# Editing a nanobody against phosphoenolpyruvate-protein phosphotransferase

Target, phosphoenolpyruvate-protein phosphotransferase from Enterobacterales (possibly one domain): MPLIVEFTCELPNGVHARPASHVETLCNTFTSQIEWHNLRTDRKGSAKSALALIGTDTLAGDHCQLVISGADEQVACQRLSQWLRDEFPLCDAPLAEIKKQRTGAASGVVDPAESADLPRP

Starting nanobody, numbered sequentially rather than by an antibody scheme: QLQLVESGGGLVQAGGSMRLSCAASGFTLKDWTGWHRQAPGKQRELVAKIDGGGTSYDDSVKGRFTISRDNTKNTVYLQMNSLKVEDTAVYYCAAAQYQGKIAVWYWGQGTQVTVSS

Modelled complex:
């Protein structure tokens, strides 16, 4: 069964080349297949390709999923979930803003019932 | 091994009752837990859930189905009473774990429920 990580893109400028490169680099450390699905655009792409990630047209506020499947899927899911929570929102920001924002991370809870179309066929 | 395993499905006559069970292994059920179903040729639909807001049910099953969770057995149940032929479907257990704004979803493989007239 694939593992599904649901999140909201909090990058003010969306997933352009710089954030896409960070996602690509991290995802390529795993053997699992990892698919980025932008639920607003209904576009999908391999999270191991920065070009595919940019092609999902992911903007600030978009609701997204990573669909993870493979031999190391549990390790990948754990690392990606932690990275999406702690590092992804800051990966396109200047260093001074990153230090300012570390203690103020948003603590809002995603309600999965309102996202209950998961996983999407 | 992280998994959800459904059991308790089978054949039942209309008007009958059945209890589905879903045991989690490798993680603790503590956040969103629920049941979905998918009838042949239809999209998967949410049937019942437990989360921080309590229980919630699809209108088609209110008063007939009851969801519950036994934290000591790490198991979620669906008690189905007054079953109808239209309740025939594969029933899937689902759970989510939250890490702040991140939700990780786990799905079972499903258990068949067939209601005969």
């Amino acid at each position: 069964m694939p593992l599904i990580v649901e999140f909201t893109c909090e990058l003010p400028n969306g997933v352009h080349a710089r954030p896409a490169s960070h996602v690509e680099t991290l995802c390529n450390t795993f053997t699992s297949q990892i698919e980025w699905h932008n639920l607003r655009t209904d576009r999908k792409g391999s999270a191991k390709s920065a070009l595919a990630l940019i092609g999902t047209d992911t903007l600030a506020g978009d609701h997204c999923q990573l669909v993870i499947s493979g031999a190391d899927e549990q390790v990948a899911c754990q690392r990606l979930s932690q990275w999406l929570r702690d590092e992804f929102p800051l990966c396109d920001a200047p260093l001074a803003e990153i230090k300012k924002q570390r203690t103020g991370a948003a603590s809002g809870v995603v309600d999965p019932a309102e996202s209950a179309d998961l996983p999407r066929p | 091994q992280l998994q959800l395993v459904e059991s308790g499905g089978g054949l039942v006559q209309a008007g009958g009752s059945m209890r589905l069970s879903c045991a989690a292994s490798g993680f603790t059920l503590k956040d969103w837990t629920g049941w979905h179903r998918q009838a042949p040729g239809k999209q998967r639909e949410l049937v019942a859930k437990i989360d921080g807001g309590g229980t919630s049910y699809d209108d088609s099953v209110k008063g007939r189905f009851t969801i519950s969770r036994d934290n000591t057995k790490n198991t979620v149940y669906l008690q189905m009473n007054s079953l109808k032929v239209e309740d025939t479907a594969v029933y899937y257990c689902a759970a989510a774990q939250y890490q702040g704004k991140i939700a990780v979803w786990y799905w079972g493989q499903g258990t068949q429920v067939t209601v005969s007239s």

Nothing here is measured in a laboratory; every structure and outcome is a computed prediction.

## Lys49→Phe and Asp51→Phe

Does binding get better or worse with Lys49→Phe and Asp51→Phe?

Worse, by prediction, so the starting design remains the current lead. Neither position, both in the binder's CDR2 loop, keeps in touch with the target before or after, so contacts do not explain the loss.

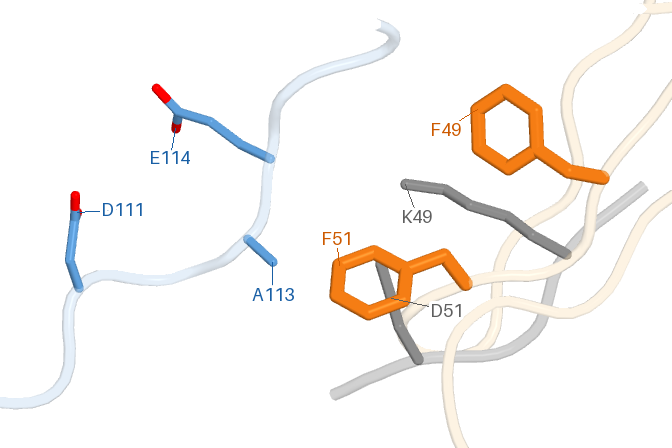
Lys49→Phe and Asp51→Phe, with old side chains gray, new ones orange, and target Asp111, Ala113 and Glu114 blue. Dashes in these pictures mark polar contacts in a single prediction; the description keeps to bonds found in a majority of the models.

## Lys101→Ile

Would ordering Lys101→Ile give a better binder?

No, a far worse one is predicted. In the binder's CDR3 loop, Lys101 forms a salt bridge with target Glu10, whereas the isoleucine variant cannot be placed reliably. This single edit suggests that the charge pair helps anchor the loop.

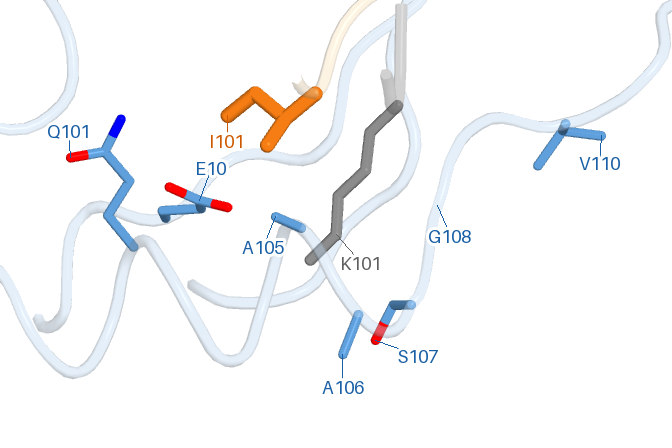
Lys101→Ile, with target residues including Glu10.

## Lys49→Arg and Gly100→Asp

Can Lys49→Arg with Gly100→Asp be regarded as beneficial?

No, the pair is computed to be detrimental. Binder position 49 still makes no lasting contact. Binder Asp100 reaches target Arg85, unlike the glycine, and binder Trp107 meets target Pro121. These added contacts leave the decline unexplained.

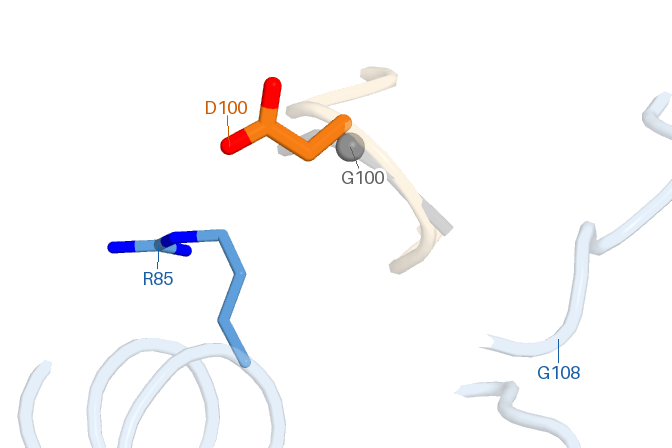
Gly100→Asp, with target Arg85 and Gly108.

## Ile102→Thr and Tyr106→His

Which way do Ile102→Thr and Tyr106→His shift affinity?

Predicted affinity drops steeply. Binder Ile102 nestles among target Phe7, Ser81, Leu84 and Arg85, between a strand and a helix, while binder Tyr106 rests on target Leu3. The variant has no dependable placement. Smaller, more polar side chains probably suit these largely greasy surfaces poorly, though neither edit is tested alone.

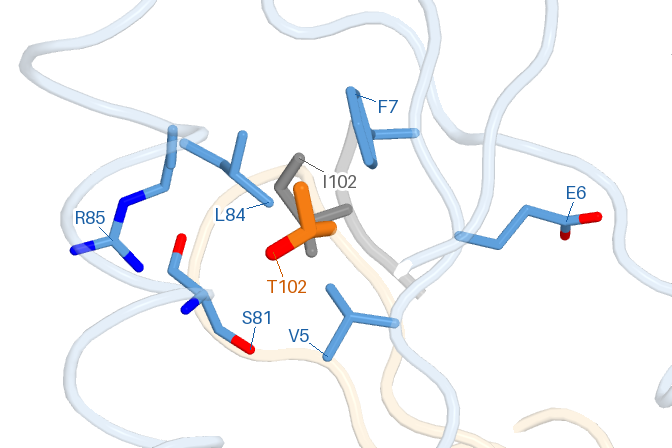
Ile102→Thr laid onto the earlier pose, with target Phe7, Ser81, Leu84 and Arg85.

## Lys101→Tyr and Ala103→Ser

Is binding better or worse with Lys101→Tyr and Ala103→Ser?

Worse, as modelled. Binder Tyr101 lies against target Glu10 and Arg85 and hydrogen-bonds to the latter's backbone, but this may not repay the lost salt bridge. Binder Ser103 keeps alanine's backbone hydrogen bond to target Glu6. The nanobody also shifts, and its Trp105 loses a hydrogen bond to Glu6.

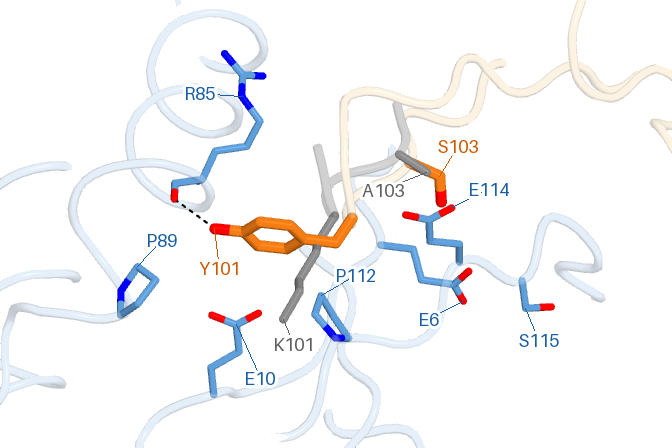
Lys101→Tyr and Ala103→Ser, with target Glu6, Glu10 and Arg85.

## Gln97→Val

Would Gln97→Val make a better binder than the current lead?

No, an equivalent one is predicted, and the edit is not kept. Neither side chain at this CDR3 position holds on to the target. The binder moves and its Trp105 meets target Pro119, with no evident benefit.

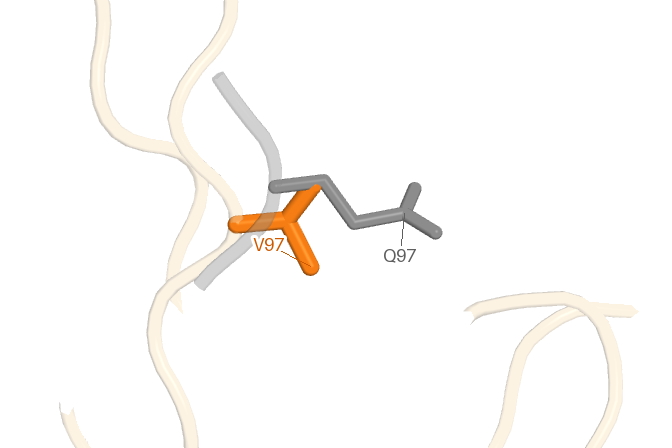
Gln97→Val, with no target residue near enough to draw.

## Gly100→Arg and Val104→Ile

Do Gly100→Arg and Val104→Ile benefit engagement of the target?

Yes, they are predicted to help, and this variant becomes the current lead. Where glycine has no stable contact, binder Arg100 forms a salt bridge with target Asp86 and lies along target Arg85 despite their like charges. Binder Ile104 covers target Cys77, as valine does.

As the pose adjusts, binder Lys101 gains contact with target Arg85, and binder Ile102 trades target Phe7 and Leu84 for Val5. The new salt bridge is a plausible contributor, but the two edits cannot be separated.

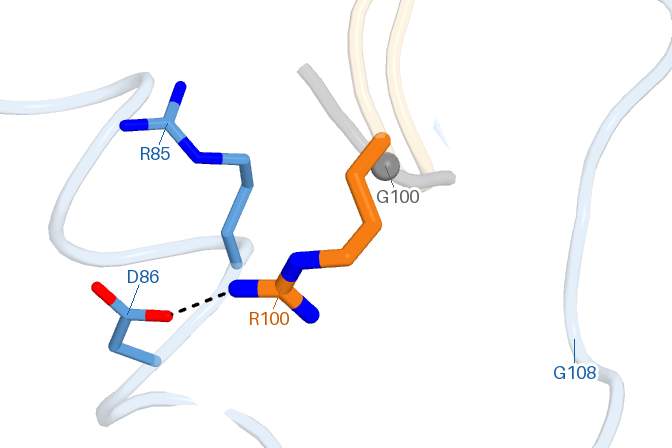
Gly100→Arg, with target Arg85, Asp86 and Gly108.

## Lys49→Leu and Lys101→Arg

In which direction do Lys49→Leu and Lys101→Arg move affinity?

Sharply downward, by prediction. Binder Lys49 has no lasting target partner, but Lys101 pairs with target Glu10 and hydrogen-bonds to the backbone of target Arg85. The variant finds no convincing pose. Since arginine keeps the charge, lysine's shape may matter too, although Leu49 could share the blame.

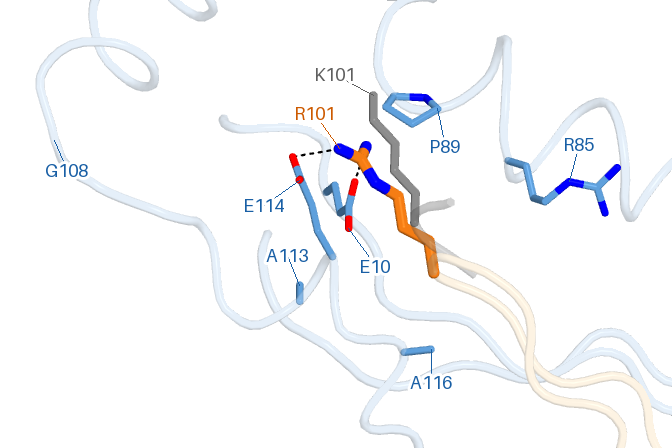
Lys101→Arg, with target Glu10, Arg85 and Pro89.

## Arg100→Trp and Lys101→Asn

Does binding improve or worsen with Arg100→Trp and Lys101→Asn?

It is expected to worsen greatly. In a shifted pose, binder Trp100 still leans on target Arg85, and binder Asn101 hydrogen-bonds to target Glu10. The salt bridges to target Asp86 and Glu10 are gone, however, and neutral contacts appear to be poor substitutes.

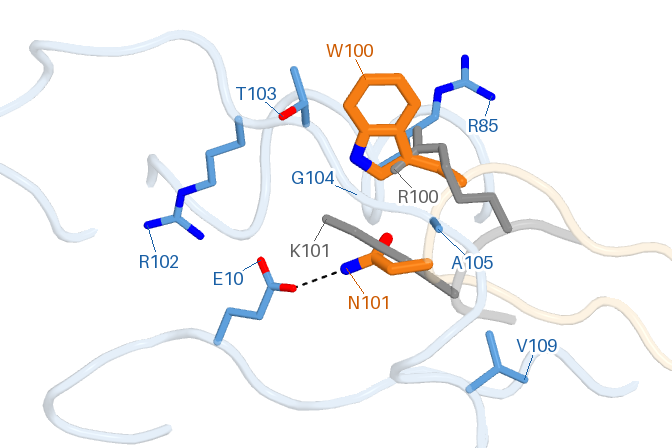
Arg100→Trp and Lys101→Asn, with target residues including Glu10 and Arg85.

## Gln97→Leu

Would choosing Gln97→Leu yield a better binder?

No, a worse one is predicted. Like glutamine, leucine forms no persistent contact with the target, so the interface offers no clear reason.

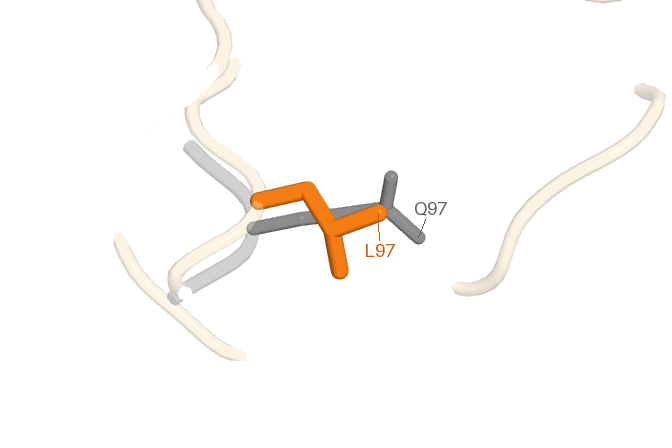
Gln97→Leu, with no target residue within drawing range.

## Lys101→His and Ile104→Leu

Can Lys101→His with Ile104→Leu be counted as helpful?

No, the pair is modelled as highly detrimental. The current lead sets Lys101 against target Glu10 and Ile104 against target Cys77, but the variant's position is uncertain. Histidine is shorter than lysine and mostly uncharged, so it probably cannot maintain the salt bridge. Leucine's share is unknown.

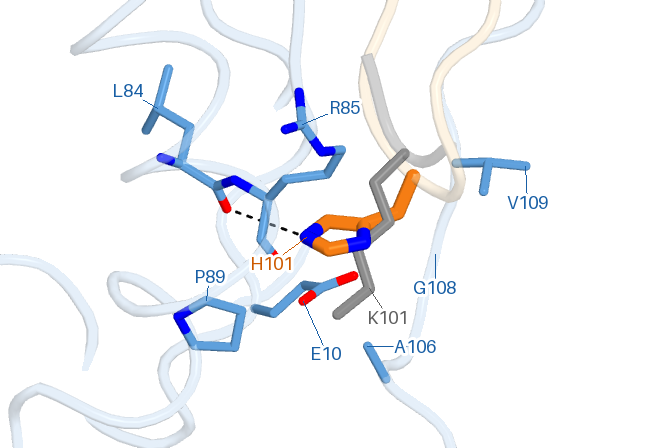
Lys101→His, with target Glu10, Leu84 and Arg85.

## Trp32→Tyr and Ala103→Val

Which way does affinity go with Trp32→Tyr and Ala103→Val?

Predicted affinity rises, and both edits join the current lead. In CDR1, binder Trp32 grazes target Ala113, and Tyr32 only brushes target Ala116. Binder Val103 retains the backbone hydrogen bond to target Glu6. Valine branches close to the backbone and favors an extended conformation, so it may steady the pairing with the target's strand, but the contacts single out neither edit.

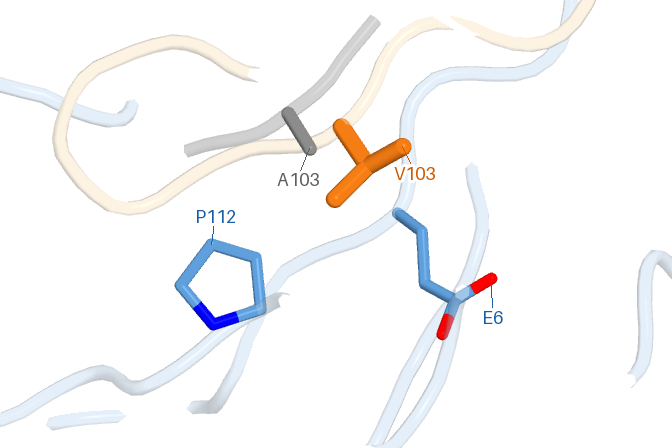
Ala103→Val, with target Glu6 and Pro112.

## Val103→Ala and Ile104→Val

Is binding stronger or weaker with Val103→Ala and Ile104→Val?

Weaker, by prediction. The smaller residues preserve the backbone bond to target Glu6 and the contact with target Cys77. Yet binder Lys101 lets go of target Arg85, and binder Trp105 no longer rests against target Ile4. Bulk at one or both edited positions may help seat their neighbors.

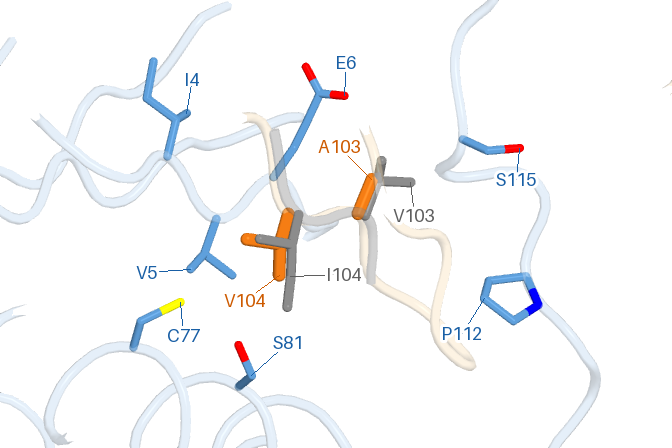
Val103→Ala and Ile104→Val, with target Ile4, Val5, Glu6 and Cys77.

## Arg100→Leu and Ile104→Met

Would ordering Arg100→Leu with Ile104→Met improve on the current lead?

No, a much poorer binder is expected. Binder Leu100 stays against target Arg85 but cannot pair with target Asp86. Binder Met104 reaches target Val5 as well as Cys77, while binder Leu2 loses target Gln74, and binder Lys101 and Ile102 each loosen their hold on target Arg85. Both the lost charge and the longer, more flexible methionine could contribute.

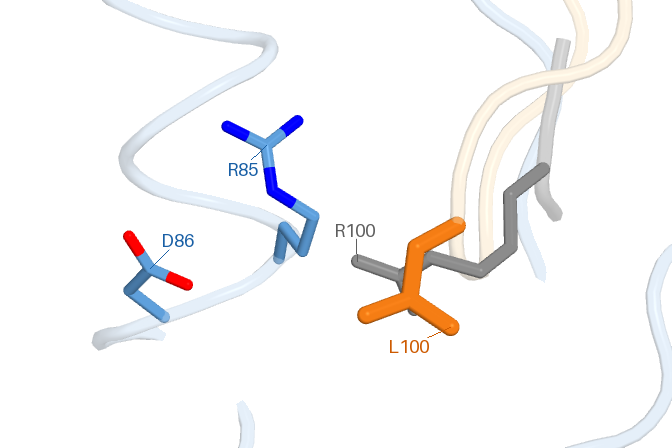
Arg100→Leu, with target Arg85 and Asp86.

## Tyr32→Glu and Ile102→Leu

Are Tyr32→Glu and Ile102→Leu good for engagement of the target?

No, they are computed to hurt. Binder position 32 loses its faint touch on target Ala116. Binder Leu102 keeps isoleucine's partners and adds target Phe7 and Leu84, but binder Trp105 stops pressing on target Ile4. A broader contact at one position may cost fit elsewhere, though Glu32 could also be responsible.

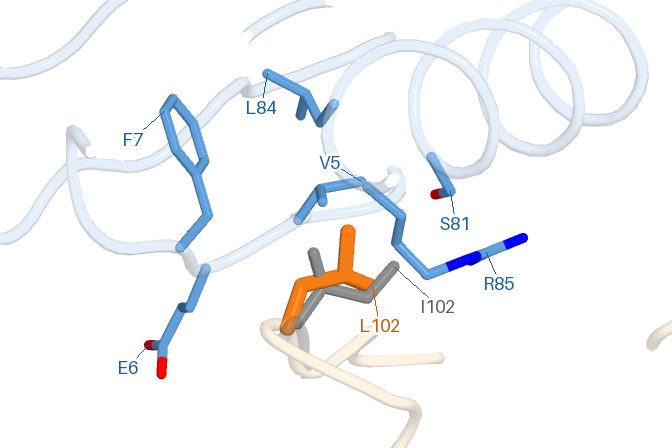
Ile102→Leu, with target Val5, Phe7, Ser81, Leu84 and Arg85.

## Tyr106→Val

In which direction does Tyr106→Val shift affinity?

Upward, as modelled, making this variant the current lead. Binder Val106 sits on target Leu3 as tyrosine does, and binder Leu2 exchanges its packing against target Gln74 for a backbone hydrogen bond. This edit acts alone, and a compact, nonpolar, strand-favoring side chain plausibly fits the target's leucine better than a large ring.

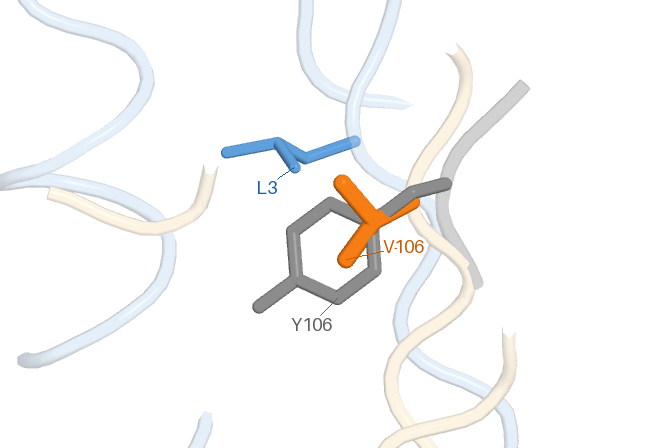
Tyr106→Val, with target Leu3.

## Val103→Lys and Trp105→Tyr

Does binding get worse or better with Val103→Lys and Trp105→Tyr?

Worse, the prediction says. Binder Lys103 adds a salt bridge to target Glu6, and binder Tyr105 keeps tryptophan's hydrogen bonds to target Ile4 and Glu6. However, the pose moves and binder Lys101 loses its bond to the backbone of target Arg85. Giving up valine's strand preference or tryptophan's broad ring may outweigh the new charge pair.

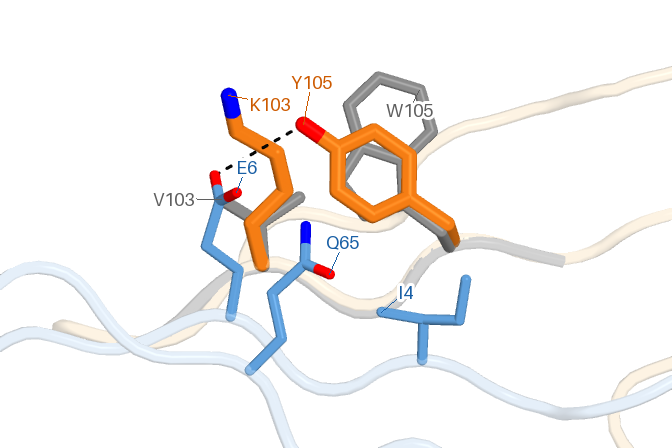
Val103→Lys and Trp105→Tyr, with target Ile4, Glu6 and Gln65.

## Arg100→Met and Val106→Thr

Would Arg100→Met with Val106→Thr deliver a better binder?

No, a worse one is predicted. Binder Met100 retains contact with target Arg85 but forfeits the salt bridge to target Asp86. Binder Thr106, shaped like valine but polar, only skims target Leu3. Either loss could account for the result.

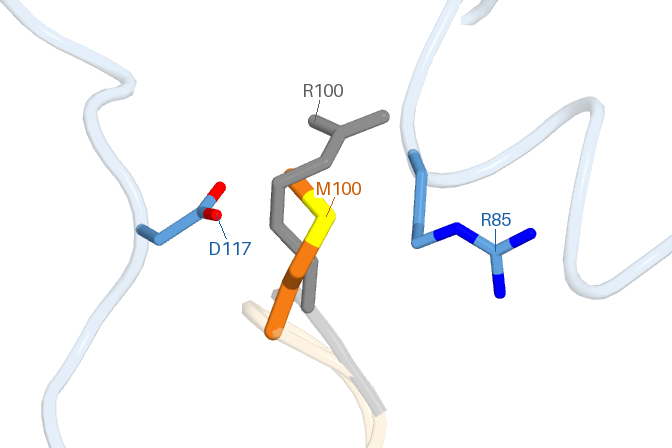
Arg100→Met, with the old binder laid onto the new pose beside target Arg85 and Asp117.

## Lys101→Glu and Val106→Trp

Can Lys101→Glu with Val106→Trp be considered beneficial?

No, the predicted harm is large. Binder Glu101 puts a negative charge beside target Glu10, probably turning attraction into repulsion. Binder Trp106 still meets target Leu3, but the nanobody shifts and its Ile102 leaves target Val5 and Ser81. Tryptophan's bulk may add to the damage.

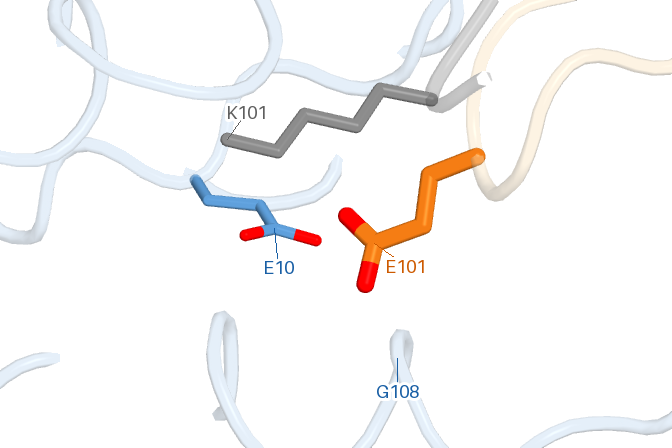
Lys101→Glu, with the old binder laid onto the new pose beside target Glu10 and Gly108.

## Trp32→Tyr, Gly100→Arg, Ala103→Val, Val104→Ile and Tyr106→Val together

The best design carries these edits and is predicted to bind far better than the start, with a confidently modelled interface.

Its sequence is: QLQLVESGGGLVQAGGSMRLSCAASGFTLKDYTGWHRQAPGKQRELVAKIDGGGTSYDDSVKGRFTISRDNTKNTVYLQMNSLKVEDTAVYYCAAAQYQRKIVIWVWGQGTQVTVSS

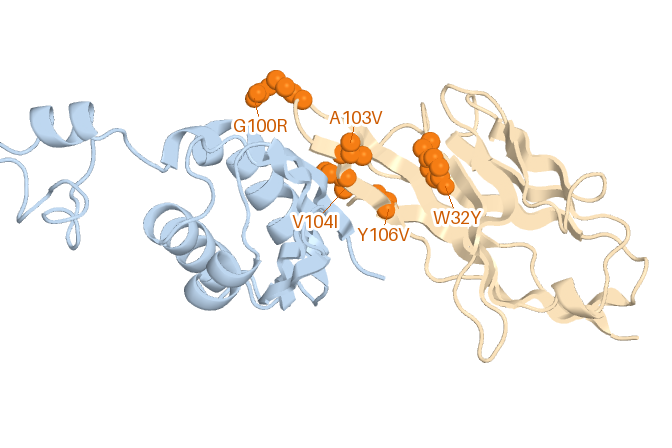
The whole final complex, with the target pale blue, the binder pale orange and side chains that differ from the start as orange spheres.

The predictions favor a CDR3 that runs along the target's strand, with binder positions 103 and 105 bonded backbone to backbone with target Glu6 and Ile4. The preferred side chains there are hydrophobic and mostly branched near the backbone: binder Ile102 between the target's strand and helix, Val103 beside target Glu6, Ile104 on target Cys77, the broad ring of Trp105 on target Ile4, and Val106 on target Leu3. Of these, only Val106 is supported by an isolated edit.

They also favor positive charge just before that stretch, with binder Arg100 facing target Asp86 and, above all, binder Lys101 facing target Glu10. Every variant that replaces this lysine fares worse, even one with arginine. The predictions argue against removing either charge, putting polar residues at binder positions 102 and 106, or assuming that an extra contact means a better design.